Nanobody substitutions against an Ideonella DUF2141 protein

The target is a DUF2141 domain-containing protein from an unclassified Ideonella, and the sequence used may be just one domain of it.

Target sequence: MPPRFSLPLLPATLLAAALAGPACAATLTIEVQQVATAQGNLMVAIYDQADQWLKTPLRGLRQAAVAGTMTLQVPDMPEGDYAVSLFLDRNGNGKLDTNPLGMPTEPYAFSNDAAGAYGPPRYEQARFSVQGDTRAVIHLP

Starting nanobody: QVQLVESGGGLVQAGGSLRLSCAASGFTFSSYTMYWYRQAPGKEREWVAAIDFFGDKTEYADSVKGRFTISRDNAKNTVYLQMNSLKPEDTAVYYCYVRGFGKYWGQGTQVTVSA

The predicted pose of the binder on its target:
Amino acid sequence: MPPRFSLPLLPATLLAAALAGPACAATLTIEVQQVATAQGNLMVAIYDQADQWLKTPLRGLRQAAVAGTMTLQVPDMPEGDYAVSLFLDRNGNGKLDTNPLGMPTEPYAFSNDAAGAYGPPRYEQARFSVQGDTRAVIHLP
Amino acid sequence: QVQLVESGGGLVQAGGSLRLSCAASGFTFSSYTMYWYRQAPGKEREWVAAIDFFGDKTEYADSVKGRFTISRDNAKNTVYLQMNSLKPEDTAVYYCYVRGFGKYWGQGTQVTVSA
């Protein structure tokens, strides 16, 4: 005689809101490795729209540089897809400095350690998901 | 309590100038891109300009390029829209906007450009 454990199912109370509500807020932790100097600031820009990649970020952070590994906490991130660009602003002017040929003269990196062939990577190469609290590891060159 | 308060609107003749301000509070203003939108009578709200969190990168709708300048002062938690060479078509309620932790609109300021 096989015992069967089927408890009577309670009446489903469908008063709970549908999944159409806003996504839960998450914390994105950005861990930046291979920071060569404690001089200047680490500048971080976060993007959530492919057509705005490297143009208009959603938000950004600035943190005083620490040699080695830096960790930045980004609270209140809705779940979804993002891409990150960052650079080490050695002189504190808030801009990625370039030489007269338009090439960056300060260290920079992108999420997924993405790289482009002859310029910055495409958004899709740098894109990652935030689904709950999420950690992105990025290496400065 | 996120608040965005626009000011500086008014009545101006075509070819004139106005400077709008938006005072922000209740969030870390210096971490977010700020936007200007406008809504003309009988039309949907449309994007006008954006400025990144440091003020380094700006973007404009084609209809205002070369005439409008967005700027910000992070020490004052304020974003500005300098509007030059105004046209009657610029008549609208202008709104300050921020997103990314919710979506927040100011109450708007009226700009009226007479022919």

The site centres on the target's strand residues Met43 to Tyr47 and Leu58 to Arg62, flanked by loops carrying Asp48, Pro57 and Lys95. All structures and binding effects here are computed predictions, not measurements. Nanobody numbering is sequential, and each mutant is compared with the parent, the best design up to that point.

1. In the nanobody's CDR3, lysine 103 changes to glutamate. The lysine has no stable contact with the target. Predicted affinity increases, and the mutant becomes the parent. Glu103 only grazes the target's Leu9, so direct contact explains little; the charge reversal may suit a site rich in lysine and arginine.

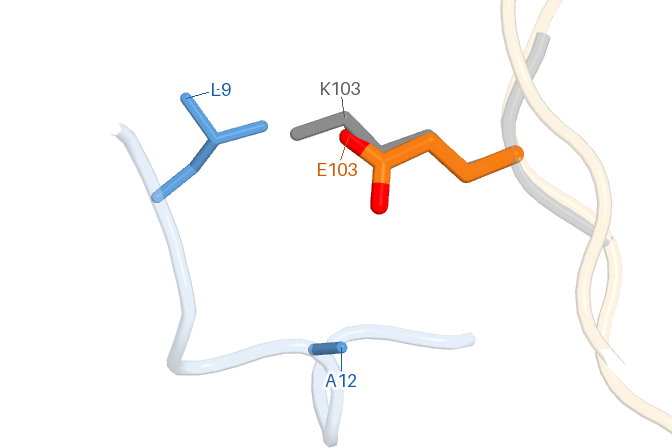
Lysine 103 to glutamate near target Leu9 and Ala12, with the old binder overlaid on the new pose, the old side chain gray, the new one orange and target residues blue. Only one of the repeated predictions is pictured each time, with dashes for its possible hydrogen bonds; only those that persist from model to model count as bonds in the text.

2. Phenylalanine 53 to leucine alters a CDR2 residue that lies against the target's Ala45, Pro57, Arg59 and Gly60. The modelled interface deteriorates sharply, and the parent stays. The mutant has no reliable placement on the target. Leucine is hydrophobic too, but its short, branched shape may fit this patch poorly.

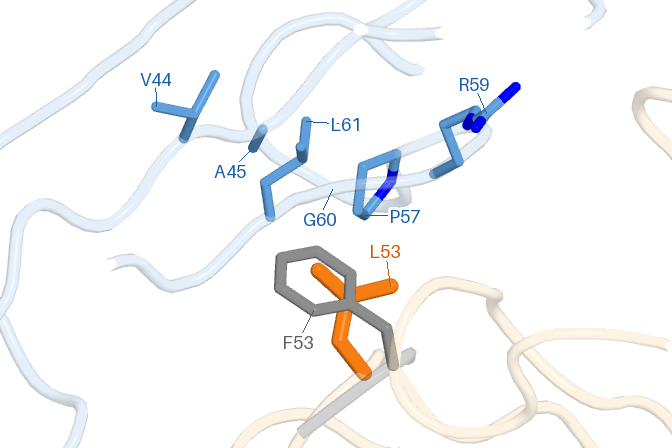
Phenylalanine 53 to leucine, with target Ala45, Pro57, Arg59 and Gly60.

3. Glutamate 103 to tyrosine replaces the CDR3 side chain that brushes the target's Leu9. Predicted affinity is much lower, so Glu103 remains. No convincing binding mode emerges. Such a marginal contact cannot explain the loss, though removing the negative charge or adding a bulky ring could contribute.

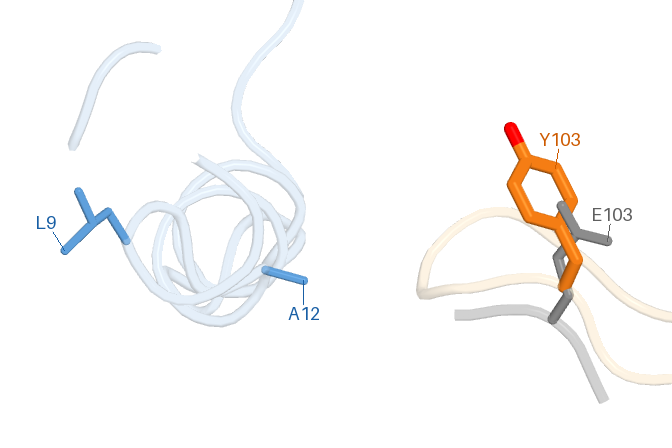
Glutamate 103 to tyrosine, with target Leu9 and Ala12.

4. CDR1 serine 31, which hydrogen-bonds to the backbone of the target's Gly60, becomes tyrosine. This substitution is expected to reduce affinity and is dropped. Tyr31 keeps the main-chain bond and leans on the target's Arg59, but a second bond to Gly60 goes, the nanobody moves, and its Arg99 leaves the target's Leu58. A small residue probably lets the chains sit together more comfortably.

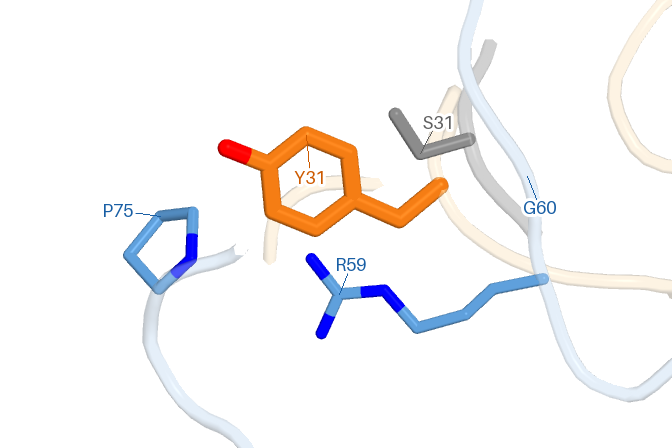
Serine 31 to tyrosine, with target Arg59, Gly60 and Pro75.

5. Phenylalanine 101 to tyrosine adds a hydroxyl to a CDR3 ring in glancing contact with the target's Asp76 and Pro78. Predicted affinity decreases steeply, and Phe101 is retained. The mutant cannot be placed with confidence, a result that the parent's faint contacts here do not explain.

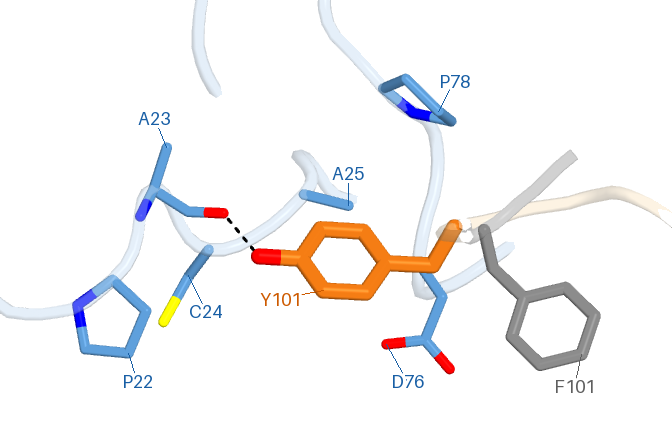
Phenylalanine 101 to tyrosine, with target Asp76, Pro78 and Pro22 to Ala25.

6. CDR1 tyrosine 32 rests against the target's Arg59 and hydrogen-bonds to it; here it becomes arginine. The modelled interface deteriorates severely, leaving the parent unchanged. No dependable pose is found, plausibly because a ring that suits Arg59 has given way to a charge that repels it.

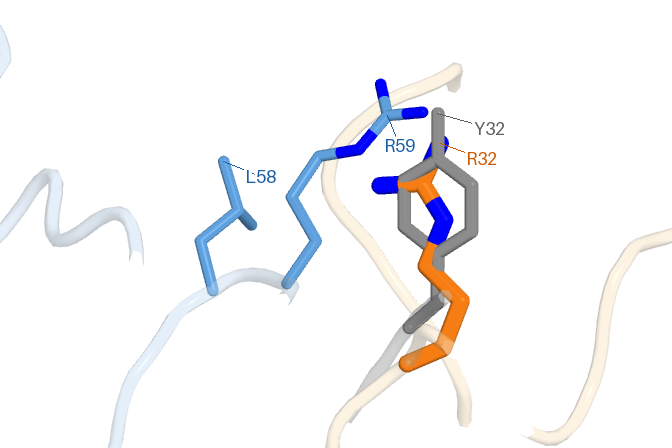
Tyrosine 32 to arginine, with target Leu58 and Arg59.

7. Aspartate 56 to glutamate lengthens a CDR2 side chain touching the target's Lys95. Predicted affinity is higher, and this mutant is the new parent. Glu56 still lies against Lys95, while the nanobody settles differently and its Lys57 makes a hydrogen bond to the target's Tyr47. The extra methylene may allow an easier fit against this loop.

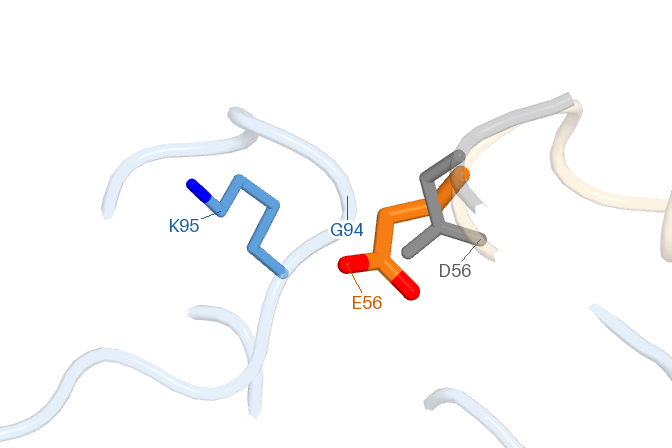
Aspartate 56 to glutamate, with target Gly94 and Lys95.

8. CDR3 arginine 99, which forms a salt bridge with the target's Asp48 and lies along its Leu58, changes to lysine. The substitution is expected to reduce affinity greatly and is not kept. Lys99 preserves both interactions, although the bond from nanobody Lys57 to target Tyr47 disappears. The contacts hardly account for so large an effect; arginine's flat guanidinium group may offer better hydrogen-bond geometry and packing.

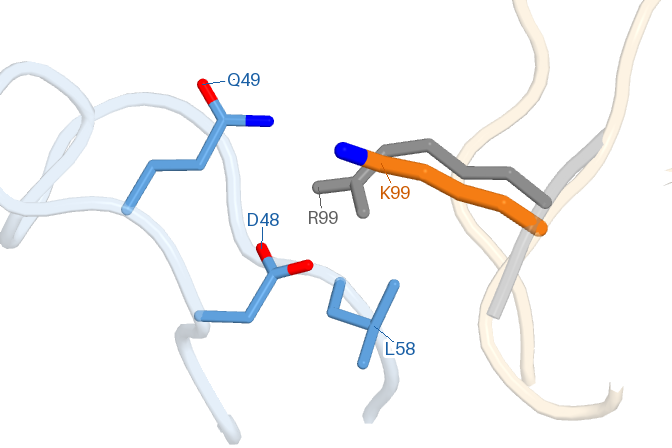
Arginine 99 to lysine, with target Asp48, Gln49 and Leu58.

9. Phenylalanine 53 to methionine changes the CDR2 residue now covering the target's Ala45, Pro57, Arg59, Gly60 and Leu61. The modelled interface improves, and Met53 is carried forward. It covers the same patch except for Leu61, which the nanobody's Phe54 takes up while leaving the target's Arg62. The Lys57 bond to target Tyr47 is lost, so that bond seems dispensable. Long and unbranched, methionine can probably adapt to this surface in a way leucine cannot.

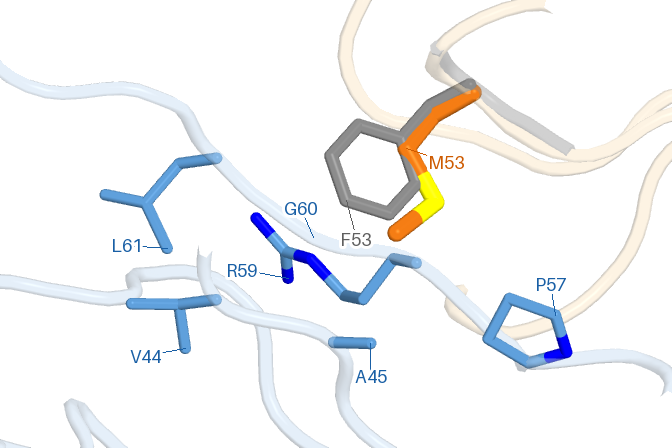
Phenylalanine 53 to methionine, with target Ala45, Pro57, Arg59, Gly60 and Leu61.

10. Tyrosine 32 to serine removes the CDR1 ring that contacts and hydrogen-bonds to the target's Arg59. Predicted affinity is far lower, and Tyr32 stays. Ser32 scarcely reaches the target's Leu58. The nanobody's Phe54, Lys57 and Gly100 pick up contacts with target Arg62, Lys55 and Arg59 respectively, but these apparently cannot replace the ring.

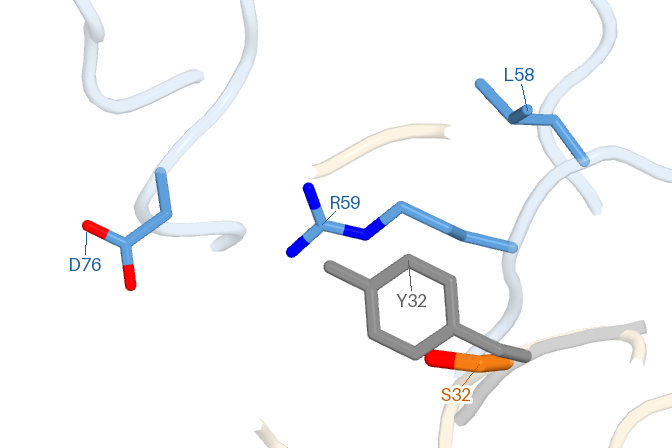
Tyrosine 32 to serine, with target Leu58, Arg59 and Asp76.

11. Tyrosine 32 to tryptophan puts a larger ring in place of that same partner of the target's Arg59. Predicted affinity is about the same, so the parent stands. Trp32 lies against both Leu58 and Arg59 of the target without the tyrosine's hydrogen bond. The nanobody repositions, and its Ser31 gains bonds to target Arg59 and Gly60. An aromatic face may be what counts here.

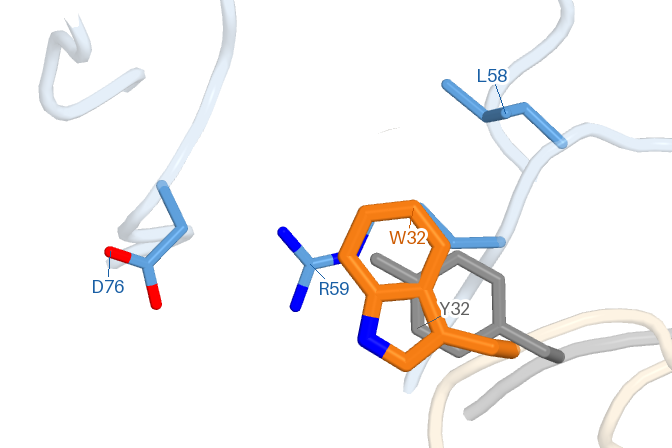
Tyrosine 32 to tryptophan, with target Leu58, Arg59 and Asp76.

12. Tyrosine 32 to phenylalanine deletes only the hydroxyl from the ring bonded to the target's Arg59. Predicted affinity is essentially unchanged, and the parent is kept. Phe32 still rests on Arg59; nanobody Ser31 gains a bond to the target's Gly60 backbone, and nanobody Tyr35 loses touch with target Thr56. With the serine and tryptophan mutants, this suggests that the ring matters more than its hydrogen bond, perhaps through a cation–π interaction.

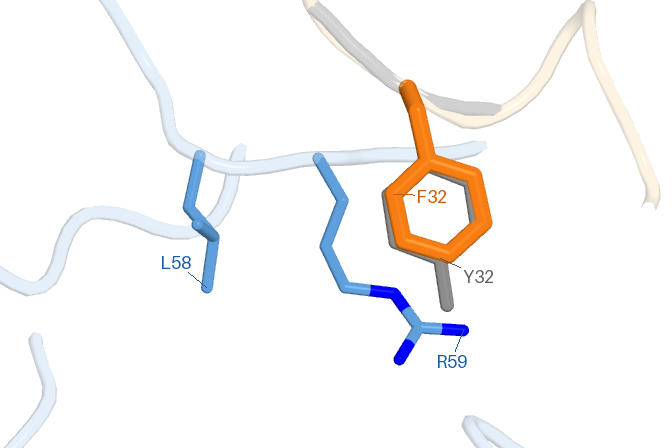
Tyrosine 32 to phenylalanine beside target Leu58 and Arg59, with the old binder overlaid on the new pose.

13. Arginine 99 to tyrosine exchanges the CDR3 partner of the target's Asp48 and Leu58 for a neutral ring. The modelled interface deteriorates drastically, and Arg99 remains. The mutant finds no trustworthy pose. Tyrosine might lie against a leucine, but it cannot supply the salt bridge.

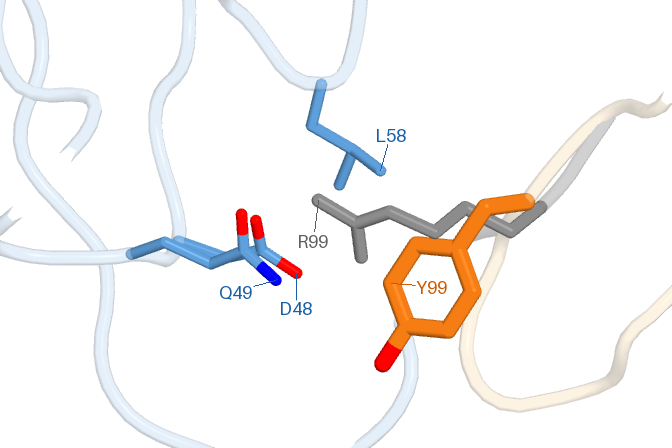
Arginine 99 to tyrosine near target Asp48, Gln49 and Leu58, with the mutant overlaid on the parent's pose.

14. Arginine 99 to lysine recurs, now in the Met53 parent, where the arginine still engages the target's Asp48 and Leu58. Predicted affinity again decreases sharply, and the substitution is discarded. This time Lys99 keeps only the Leu58 contact, while nanobody Lys57 regains its bond to target Tyr47. Lysine fares badly with or without the salt bridge, so positive charge alone appears insufficient.

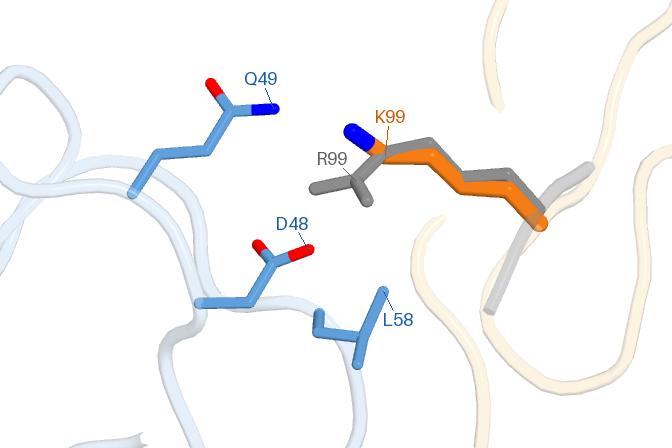
Arginine 99 to lysine in the Met53 background, with target Asp48, Gln49 and Leu58.

15. CDR1 threonine 33, hydrogen-bonded to the backbone of the target's Pro57 and, through its own main chain, to Leu58, becomes isoleucine. Predicted affinity is lower, so Thr33 stays. Ile33 touches Pro57 but makes neither bond, and the nanobody slides. Its Ser31 and Phe54 gain contacts, while its Tyr32 loses the bond to target Arg59 and its Tyr35 and Asp52 leave target Thr56 and Pro57. Threonine's hydroxyl probably helps hold CDR1 in register.

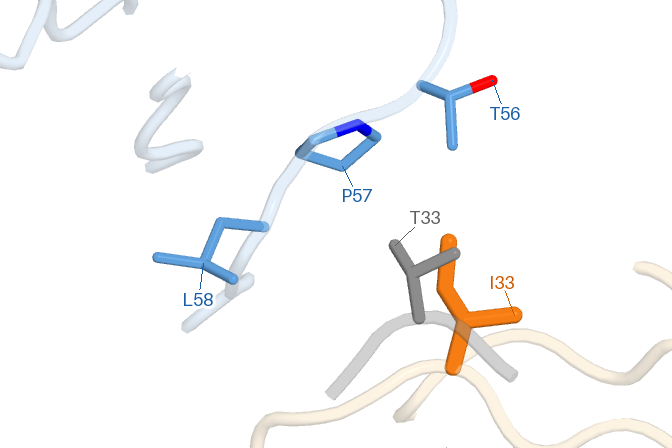
Threonine 33 to isoleucine, with target Thr56, Pro57 and Leu58.

16. Glutamate 56 to leucine removes the charge from the CDR2 residue against the target's Lys95. Predicted affinity holds about level, and Glu56 is retained. Leu56 contacts the target's Gly94 instead, and nanobody Phe54 regains target Arg62. A negative charge therefore seems unnecessary here.

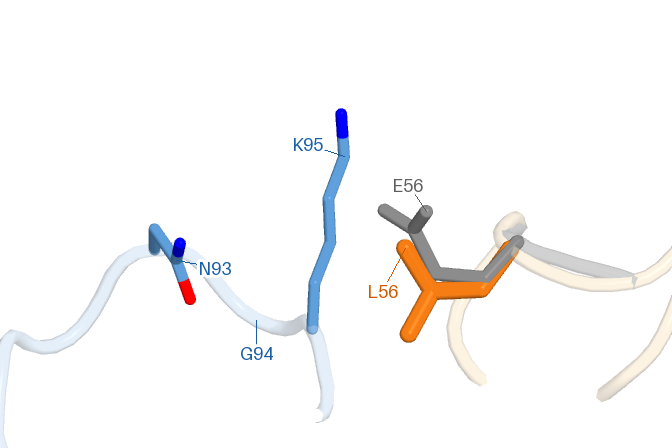
Glutamate 56 to leucine, with target Asn93, Gly94 and Lys95.

The best design is mutant 9, combining lysine 103 to glutamate, aspartate 56 to glutamate and phenylalanine 53 to methionine. Its predicted affinity is far higher than the starting nanobody's, and its interface is modelled with confidence.

Final nanobody: QVQLVESGGGLVQAGGSLRLSCAASGFTFSSYTMYWYRQAPGKEREWVAAIDMFGEKTEYADSVKGRFTISRDNAKNTVYLQMNSLKPEDTAVYYCYVRGFGEYWGQGTQVTVSA

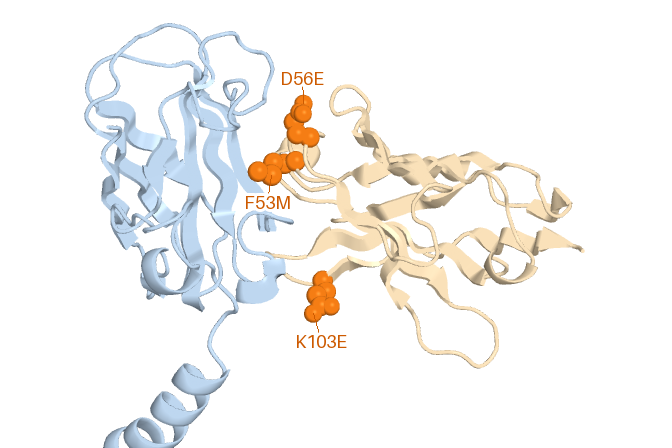
The final complex, with the target pale blue, the nanobody pale orange and the side chains that differ from the start as orange spheres.

The predictions favor a binder that hydrogen-bonds along the target's backbone from Pro57 to Gly60, using a small serine at 31 and threonine at 33. They favor an aromatic ring at binder position 32 against target Arg59, and arginine at 99 against target Asp48 and Leu58. At binder position 53, flexible methionine best suits the patch around target Ala45 and Pro57, with the neighbouring Phe54 covering target Met43, Val44 and Leu61. At the binder's periphery, glutamate or leucine serves at 56, and glutamate is preferred at 103. The modelled results argue against tyrosine at 31, 101 or 103, serine or arginine at 32, isoleucine at 33, leucine at 53, and lysine or tyrosine at 99.